Biochemist: Which surface of the target does this nanobody cover? The target is a rhodanese domain-containing protein, possibly just one domain of it.

Target sequence: MGFLDFIFGTKKRQVQDFLDNGAVVLDVRTQREWDKGHIENSKHIPLDDLHNHVNELKQMNKPFVVCCESGIRSAKAAKFLNLNNIEATNGGGWVGLSKKL

Starting nanobody: QVQLVESGGRLVQTGGSLRLSCAASGDVKNIKTMGWFRQAPGKEREFVAAILLRIGIIYYADSVAGRFTISRDNAKNTVALQMNSLKPEDTAIYYCAASSRDTMGIEFDYWGQGTQVTVSS

Predicted structure:
């Protein structure tokens, strides 16, 4: 088992723990990306607009699994949410995440 | 084995909205993907939208993204297509399609008879 396999395996377990605790999938891609396709029933807030939704997200009182195209924007979003006391984890790319649901 | 019946096609004006429905019956337990295609006169059939029922992925053609919404009702084995901001170029026969595979691809196994949508100026 390589180092990368270990790292990816650890992330898979963390995402599954969030989903088991009722996490909402939060897609932070652009509106155009969302319009072309997305995970059914996911919540959509583009990364550039996320700061305007902090209170809304806090009131949901749910953990979040954040996704985007490749995982870069969702990592930034998860970090931002956790700094605002909203429990979030990086779920990576949305297509790959859909296979774990 | 699987029968698909579309409904809801009619004449609407440009800018209008229309909701199509597709009911699946028969051996529906094996259906993993449902979607919509359309064929305008003199043109090849083109993909519109699909939903992968088990993994919950939704896809749209570029020409309808942001205007059309596919949804499902698992209790009734139905899939709907909400069409907003309709344009004359959306005029076509709309076909419901289903596959026993998780595929957005070329190979849909079952097809409905189609429902006519006409968008006038």

Structural biologist: It covers a short strand, G37 to I39, the loop residue E40 just after it, and helical residues including D35, K36, W94 and S98. All structures and outcomes here are computed, not measured, so real binding may differ. Numbering runs sequentially along each chain, without an antibody scheme.

The binder's G56 and I58 in CDR2, and Y60 in the framework, form backbone hydrogen bonds with the target's E40, H38 and K36, respectively. Binder I57 rests on target W94 and S98, and binder A65 on target D35 and K36. The binder's I51, I58 and R72 lie against target E40, with R72 forming a salt bridge.

Biochemist: In the first round, how does I55->F compare with the starting design in predicted affinity?

Structural biologist: It is predicted to outperform it. In CDR2, I55 only grazes the target's S98, whereas F55 lies against both S98 and K99. The longer aromatic side chain probably reaches further along that helix, where lysine offers a hydrocarbon stem to pack against. F55 is carried forward.

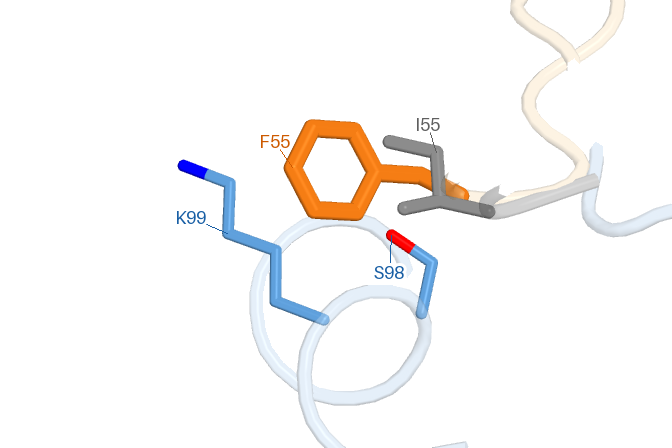
I55->F beside target S98 and K99, with the old side chain in gray, the new one in orange and target residues in blue. These views use one predicted model apiece and draw its polar contacts as dashes; only those that persist from model to model count as bonds in the text.

Biochemist: How does I51->E with F55->M fare against the best design so far?

Structural biologist: It fares far worse in the prediction. Beforehand, binder I51 touches target E40 and F55 meets the helix; afterwards, the nanobody cannot be placed reliably. A glutamate near E40 could bring like charges together, and methionine gives up the ring, but the two effects cannot be separated. Neither mutation is kept.

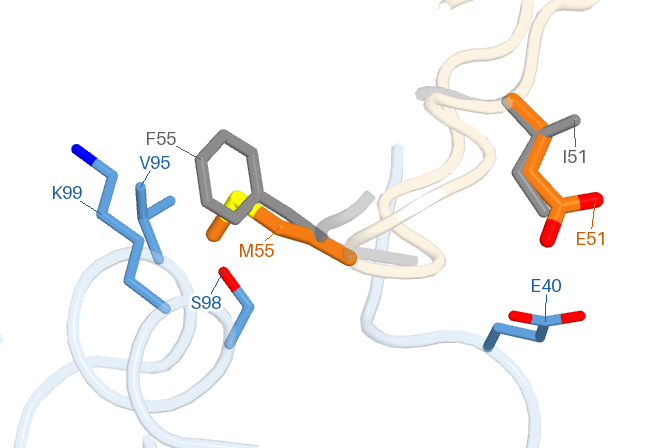
I51->E and F55->M laid onto the earlier design's pose, with target E40, V95, S98 and K99.

Biochemist: Is the target expected to be bound less tightly after I58->N?

Structural biologist: Yes, much less tightly, with no dependable pose predicted. Binder I58 hydrogen-bonds to target H38 through its backbone and leans on E40. Asparagine could make the same backbone bond, so I infer that the trouble lies in replacing a nonpolar side chain with a polar amide. I58 stays.

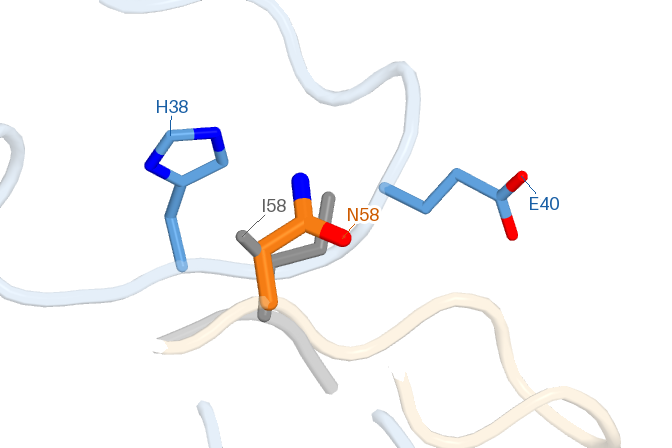
I58->N overlaid on the earlier pose, with target H38 and E40.

Biochemist: What is the expected affinity change for G56->H with I58->E?

Structural biologist: A large decrease, so both are dropped. These binder positions supply the backbone bonds to target E40 and H38, and the variant has no clear docking position. Histidine may crowd the site of the glycine, while glutamate puts a negative charge near E40. Either could be responsible.

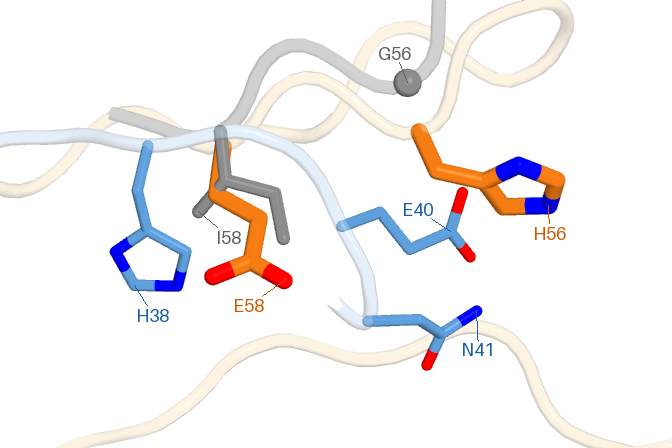
G56->H and I58->E laid onto the earlier pose, with target H38, E40 and N41.

Biochemist: How does G56->A with Y59->L compare with the best design so far?

Structural biologist: It matches it closely in predicted affinity. Binder A56 keeps the backbone bond to target E40, so a methyl group appears to fit. Further along CDR2, Y59 rests on target W94, while L59 only brushes K36, G37 and W94. The tie could conceal opposing effects, and neither mutation is adopted.

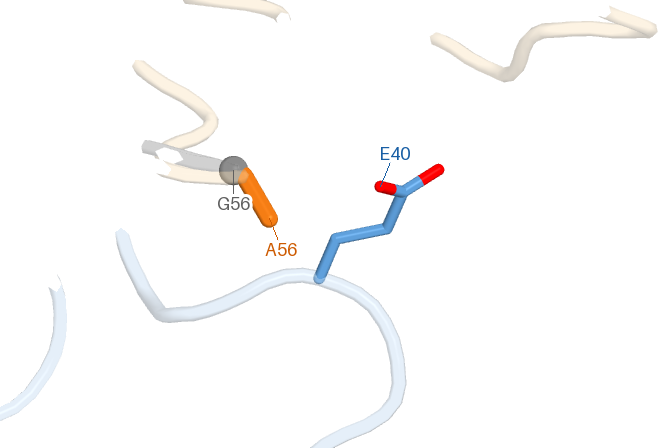
G56->A beside target E40.

Biochemist: How does F55->S fare?

Structural biologist: It is predicted to fare worse. The binder's F55 covers target S98 and K99, but with serine the placement becomes uncertain. A small hydroxyl-bearing side chain probably cannot replace the ring's reach and nonpolar surface, so F55 remains.

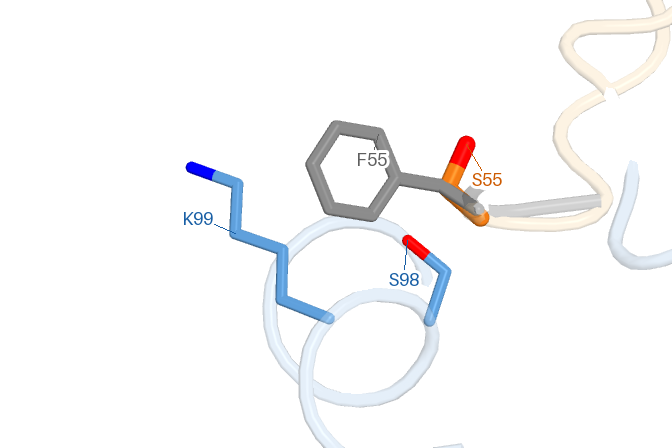
F55->S with target S98 and K99.

Biochemist: Does modelled binding loosen after G56->N and I57->S?

Structural biologist: Yes, it is predicted to loosen greatly. Binder G56 bonds to the backbone of target E40, and I57 sits on W94 and S98; the variant yields no trustworthy arrangement to compare. Serine would strip hydrophobic cover from the tryptophan, a plausible cost, though the asparagine may also contribute. Both are discarded.

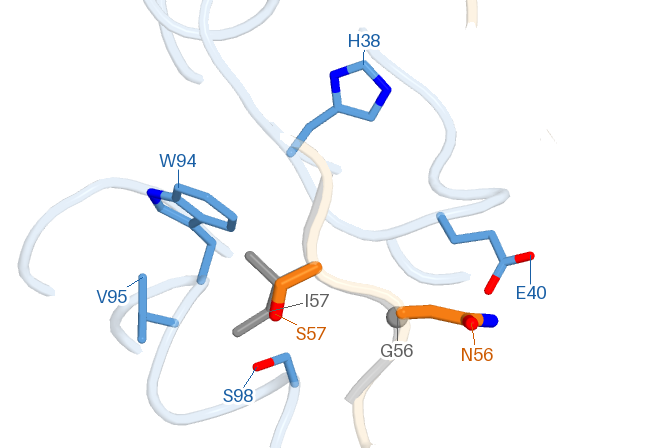
G56->N and I57->S overlaid on the earlier pose, with target H38, E40, W94, V95 and S98.

Biochemist: What affinity change is expected from I51->R?

Structural biologist: A large decrease. Binder I51 lies against target E40, so arginine might seem to offer a salt bridge, yet no convincing complex emerges. E40 already pairs with the binder's R72, and another long, positive side chain may repel that arginine or disturb the base of CDR2. I51 is retained.

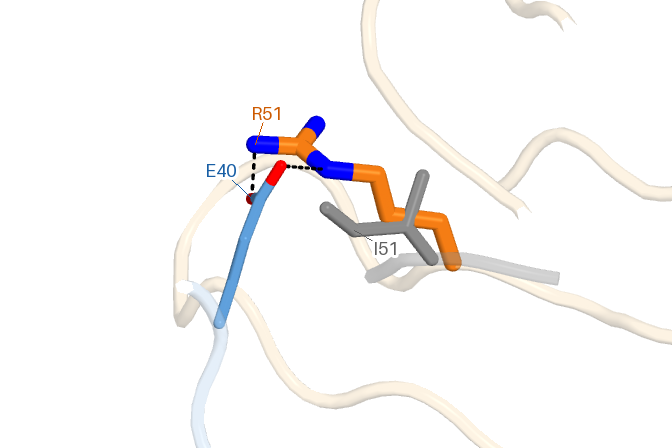
I51->R beside target E40.

Biochemist: How does G56->D with I57->T compare with the best design so far?

Structural biologist: It falls far short in the prediction, and is set aside. The binder's backbone bond to target E40 and its packing on W94 and S98 give way to an unresolved pose. Aspartate may be repelled by E40, and threonine, though branched like isoleucine, is smaller and more polar. This round cannot apportion the blame.

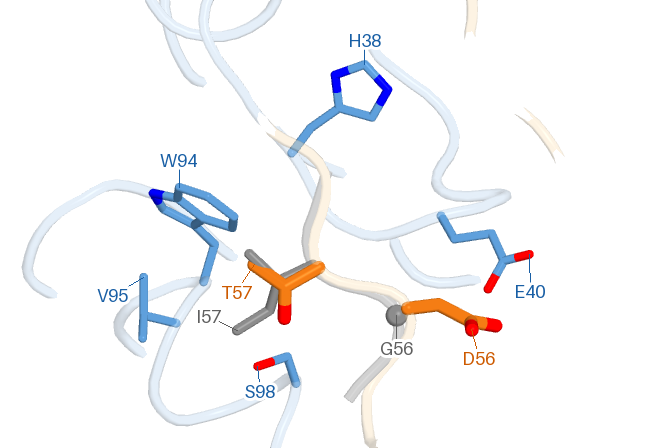
G56->D and I57->T laid onto the earlier pose, with target H38, E40, W94, V95 and S98.

Biochemist: How does I58->W fare against the target?

Structural biologist: Far worse, as modelled. Binder I58 fits beside target H38 and E40, whereas the tryptophan variant cannot be positioned with confidence and is not kept. Its bulky rings may hold the two backbones apart, which suggests that hydrophobicity alone is not enough here.

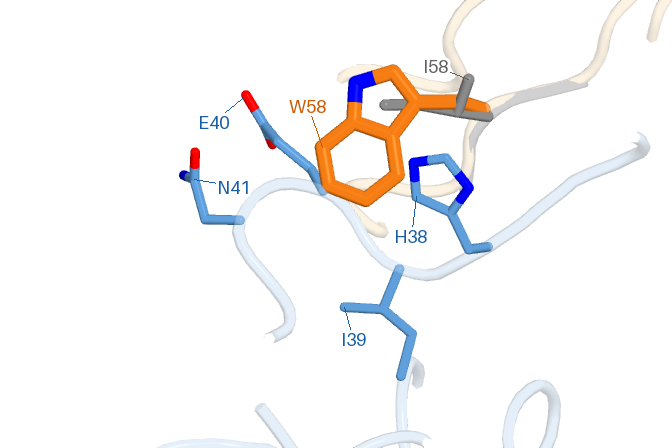
I58->W overlaid on the earlier pose, with target H38, I39, E40 and N41.

Biochemist: Is the target predicted to be held less tightly after I58->L?

Structural biologist: No, the prediction is for tighter binding. Binder L58 keeps the backbone bond to target H38 and the contact with E40, and now packs against H38 as well, although binder I51 loses its contact with E40. Leucine is the same size as isoleucine but branches one carbon further out, which seems to suit this surface. L58 joins F55.

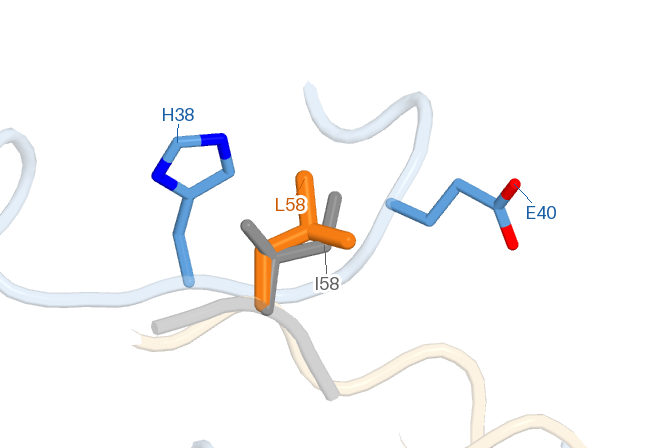
I58->L with target H38 and E40.

Biochemist: What is the expected affinity change for I57->L?

Structural biologist: An increase. Binder I57 touches target W94 and S98, and L57 keeps both while adding V95. Moving the branch outward probably spreads the side chain more fully over this largely hydrophobic helical patch. L57 is carried forward too.

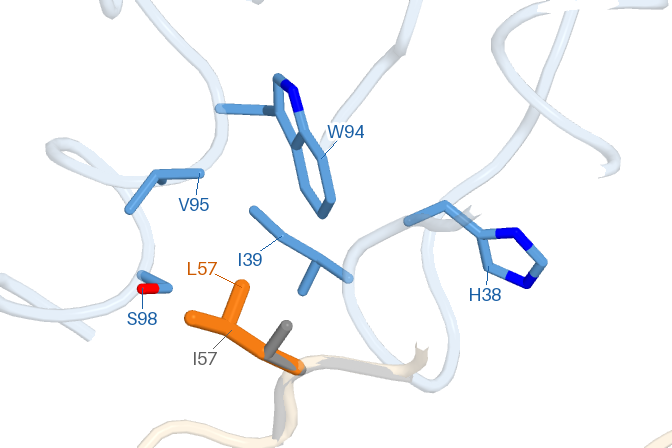
I57->L with target H38, I39, W94, V95 and S98.

Biochemist: How does G105->D compare with the best design so far?

Structural biologist: The two match closely in computed affinity. This CDR3 position makes no persistent contact with the target as either glycine or aspartate, which may be why the added charge matters so little. The binder keeps G105.

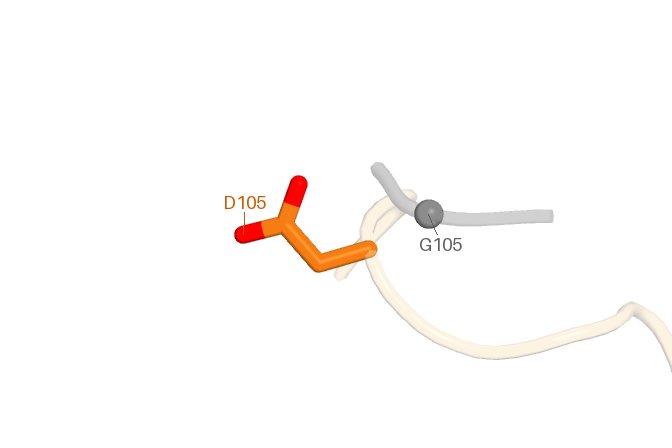
G105->D, with no target residue close enough to be drawn.

Biochemist: How does F55->V fare?

Structural biologist: It fares worse in the prediction. Binder V55 still meets target S98 but loses K99, and binder L57 trades its contact with target V95 for I39. Valine is short and branches near the backbone, like the original isoleucine, so it probably lacks the reach. F55 stays.

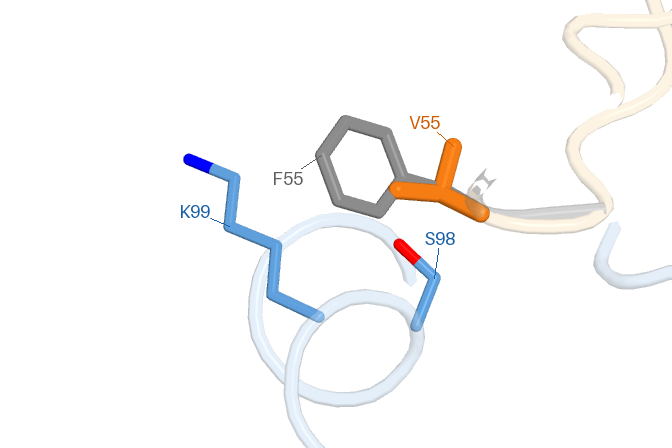
F55->V with target S98 and K99.

Biochemist: Is binding expected to be less tight after F55->L?

Structural biologist: No, it is predicted to be about equally tight. Binder L55 loses target S98 but holds on to K99, and binder L57 again swaps V95 for I39. Since that swap also accompanies valine, the comparison suggests that reaching K99 matters more, and that a ring is not essential. With no gain, F55 remains.

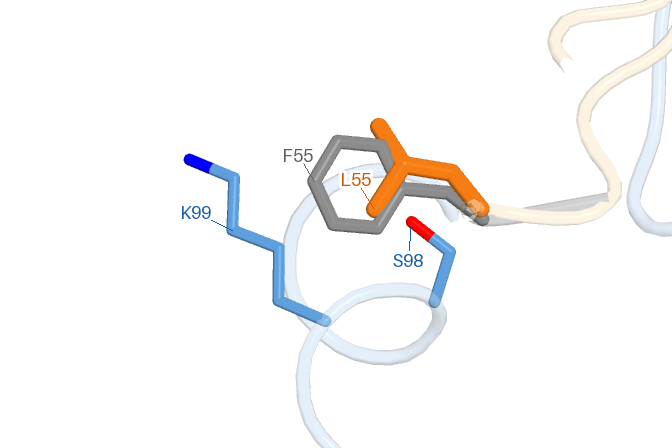
F55->L with target S98 and K99.

Biochemist: What affinity change is expected from L58->I?

Structural biologist: A decrease. Restoring the binder's isoleucine preserves the backbone bond to target H38 and the contact with E40, but removes the packing against H38. That supports the idea that this packing is leucine's advantage, now with L57 alongside. L58 is retained.

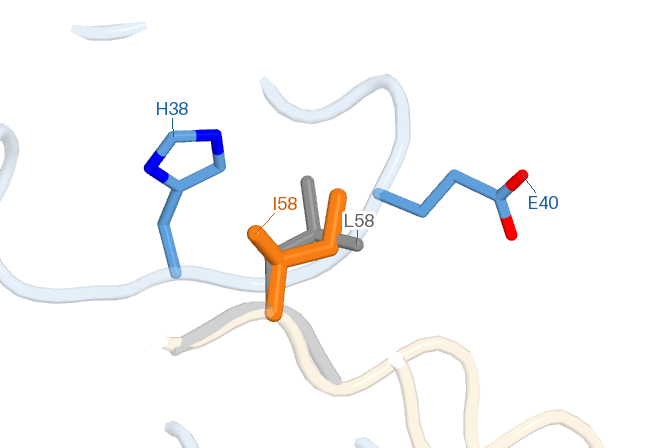
L58->I with target H38 and E40.

Biochemist: How does M104->Y with I106->G compare with the best design so far?

Structural biologist: It is predicted to outperform it, and both mutations are kept. Neither CDR3 position touches the target consistently, before or after, so the contacts do not explain the gain. An effect on the loop's shape is possible, but neither mutation can be credited alone.

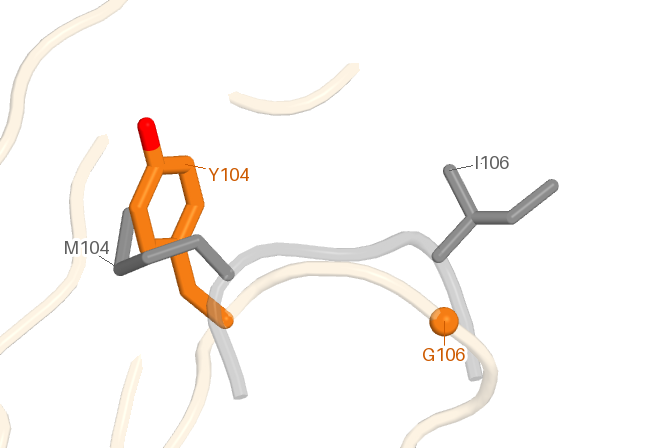
M104->Y and I106->G, with no target residue near enough to be drawn.

Biochemist: How does L58->R fare?

Structural biologist: Far worse, according to the prediction. Binder L58 nestles against target H38 and E40, while arginine leaves the nanobody without a credible pose. Its length and charge probably disrupt the close fit by more than any attraction to E40 repays. L58 stays.

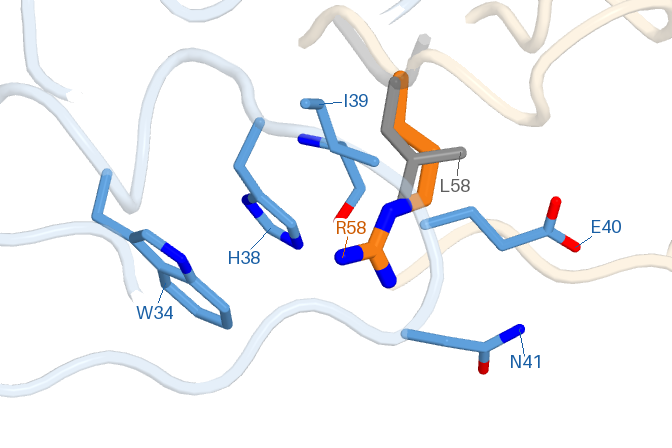
L58->R laid onto the earlier pose, with target W34, H38, I39, E40 and N41.

Biochemist: Is the target expected to be bound less tightly after Y59->L alone?

Structural biologist: Yes, predicted binding is weaker, so Y59 is kept. The binder's tyrosine rests on target W94, while leucine only skims K36, G37 and W94. The broad ring probably makes a better partner for tryptophan. The same mutation gives a tie when paired with G56->A, but other positions also differ between those rounds, so we cannot conclude that alanine compensates.

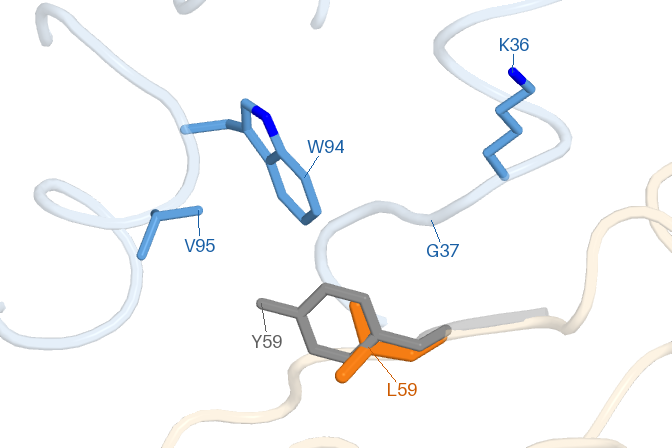
Y59->L with target K36, G37, W94 and V95.

Biochemist: Which design comes out best overall?

Structural biologist: The one carrying I55->F, I57->L, I58->L, M104->Y and I106->G. It is predicted to bind far better than the starting nanobody, and its interface is modelled with confidence.

Final sequence: QVQLVESGGRLVQTGGSLRLSCAASGDVKNIKTMGWFRQAPGKEREFVAAILLRFGLLYYADSVAGRFTISRDNAKNTVALQMNSLKPEDTAIYYCAASSRDTYGGEFDYWGQGTQVTVSS

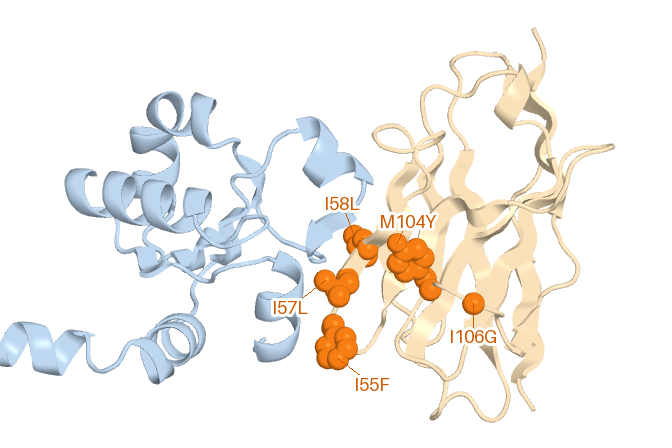
The whole final complex, with the target in pale blue, the binder in pale orange and the side chains that differ from the start as orange spheres.

Biochemist: So what does this target want from a binder?

Structural biologist: The predictions favor backbone pairing flanked by well-fitted nonpolar side chains, mostly from CDR2. Binder G56, L58 and Y60 bond to the backbone of target E40, H38 and K36. In the final framework, binder R72 and D62 form salt bridges with target E40 and K36, respectively, and binder A65 rests on D35 and K36, though no round tests these positions.

On the binder, they favor phenylalanine or leucine at 55 to reach target K99, leucine at 57 to cover W94, V95 and S98, leucine at 58 against H38 and E40, and tyrosine at 59 against W94. They also favor Y104 with G106 in CDR3, for reasons the contacts leave open.

They disfavor short side chains at binder position 55, polar, charged or very bulky ones at 58, and arginine in place of I51. Glutamate at 51, larger polar residues at 56 and small polar ones at 57 also look risky, although they appear only in paired mutations. Even beside the target's acidic E40, the predictions favor a snug hydrophobic side chain over an added positive charge.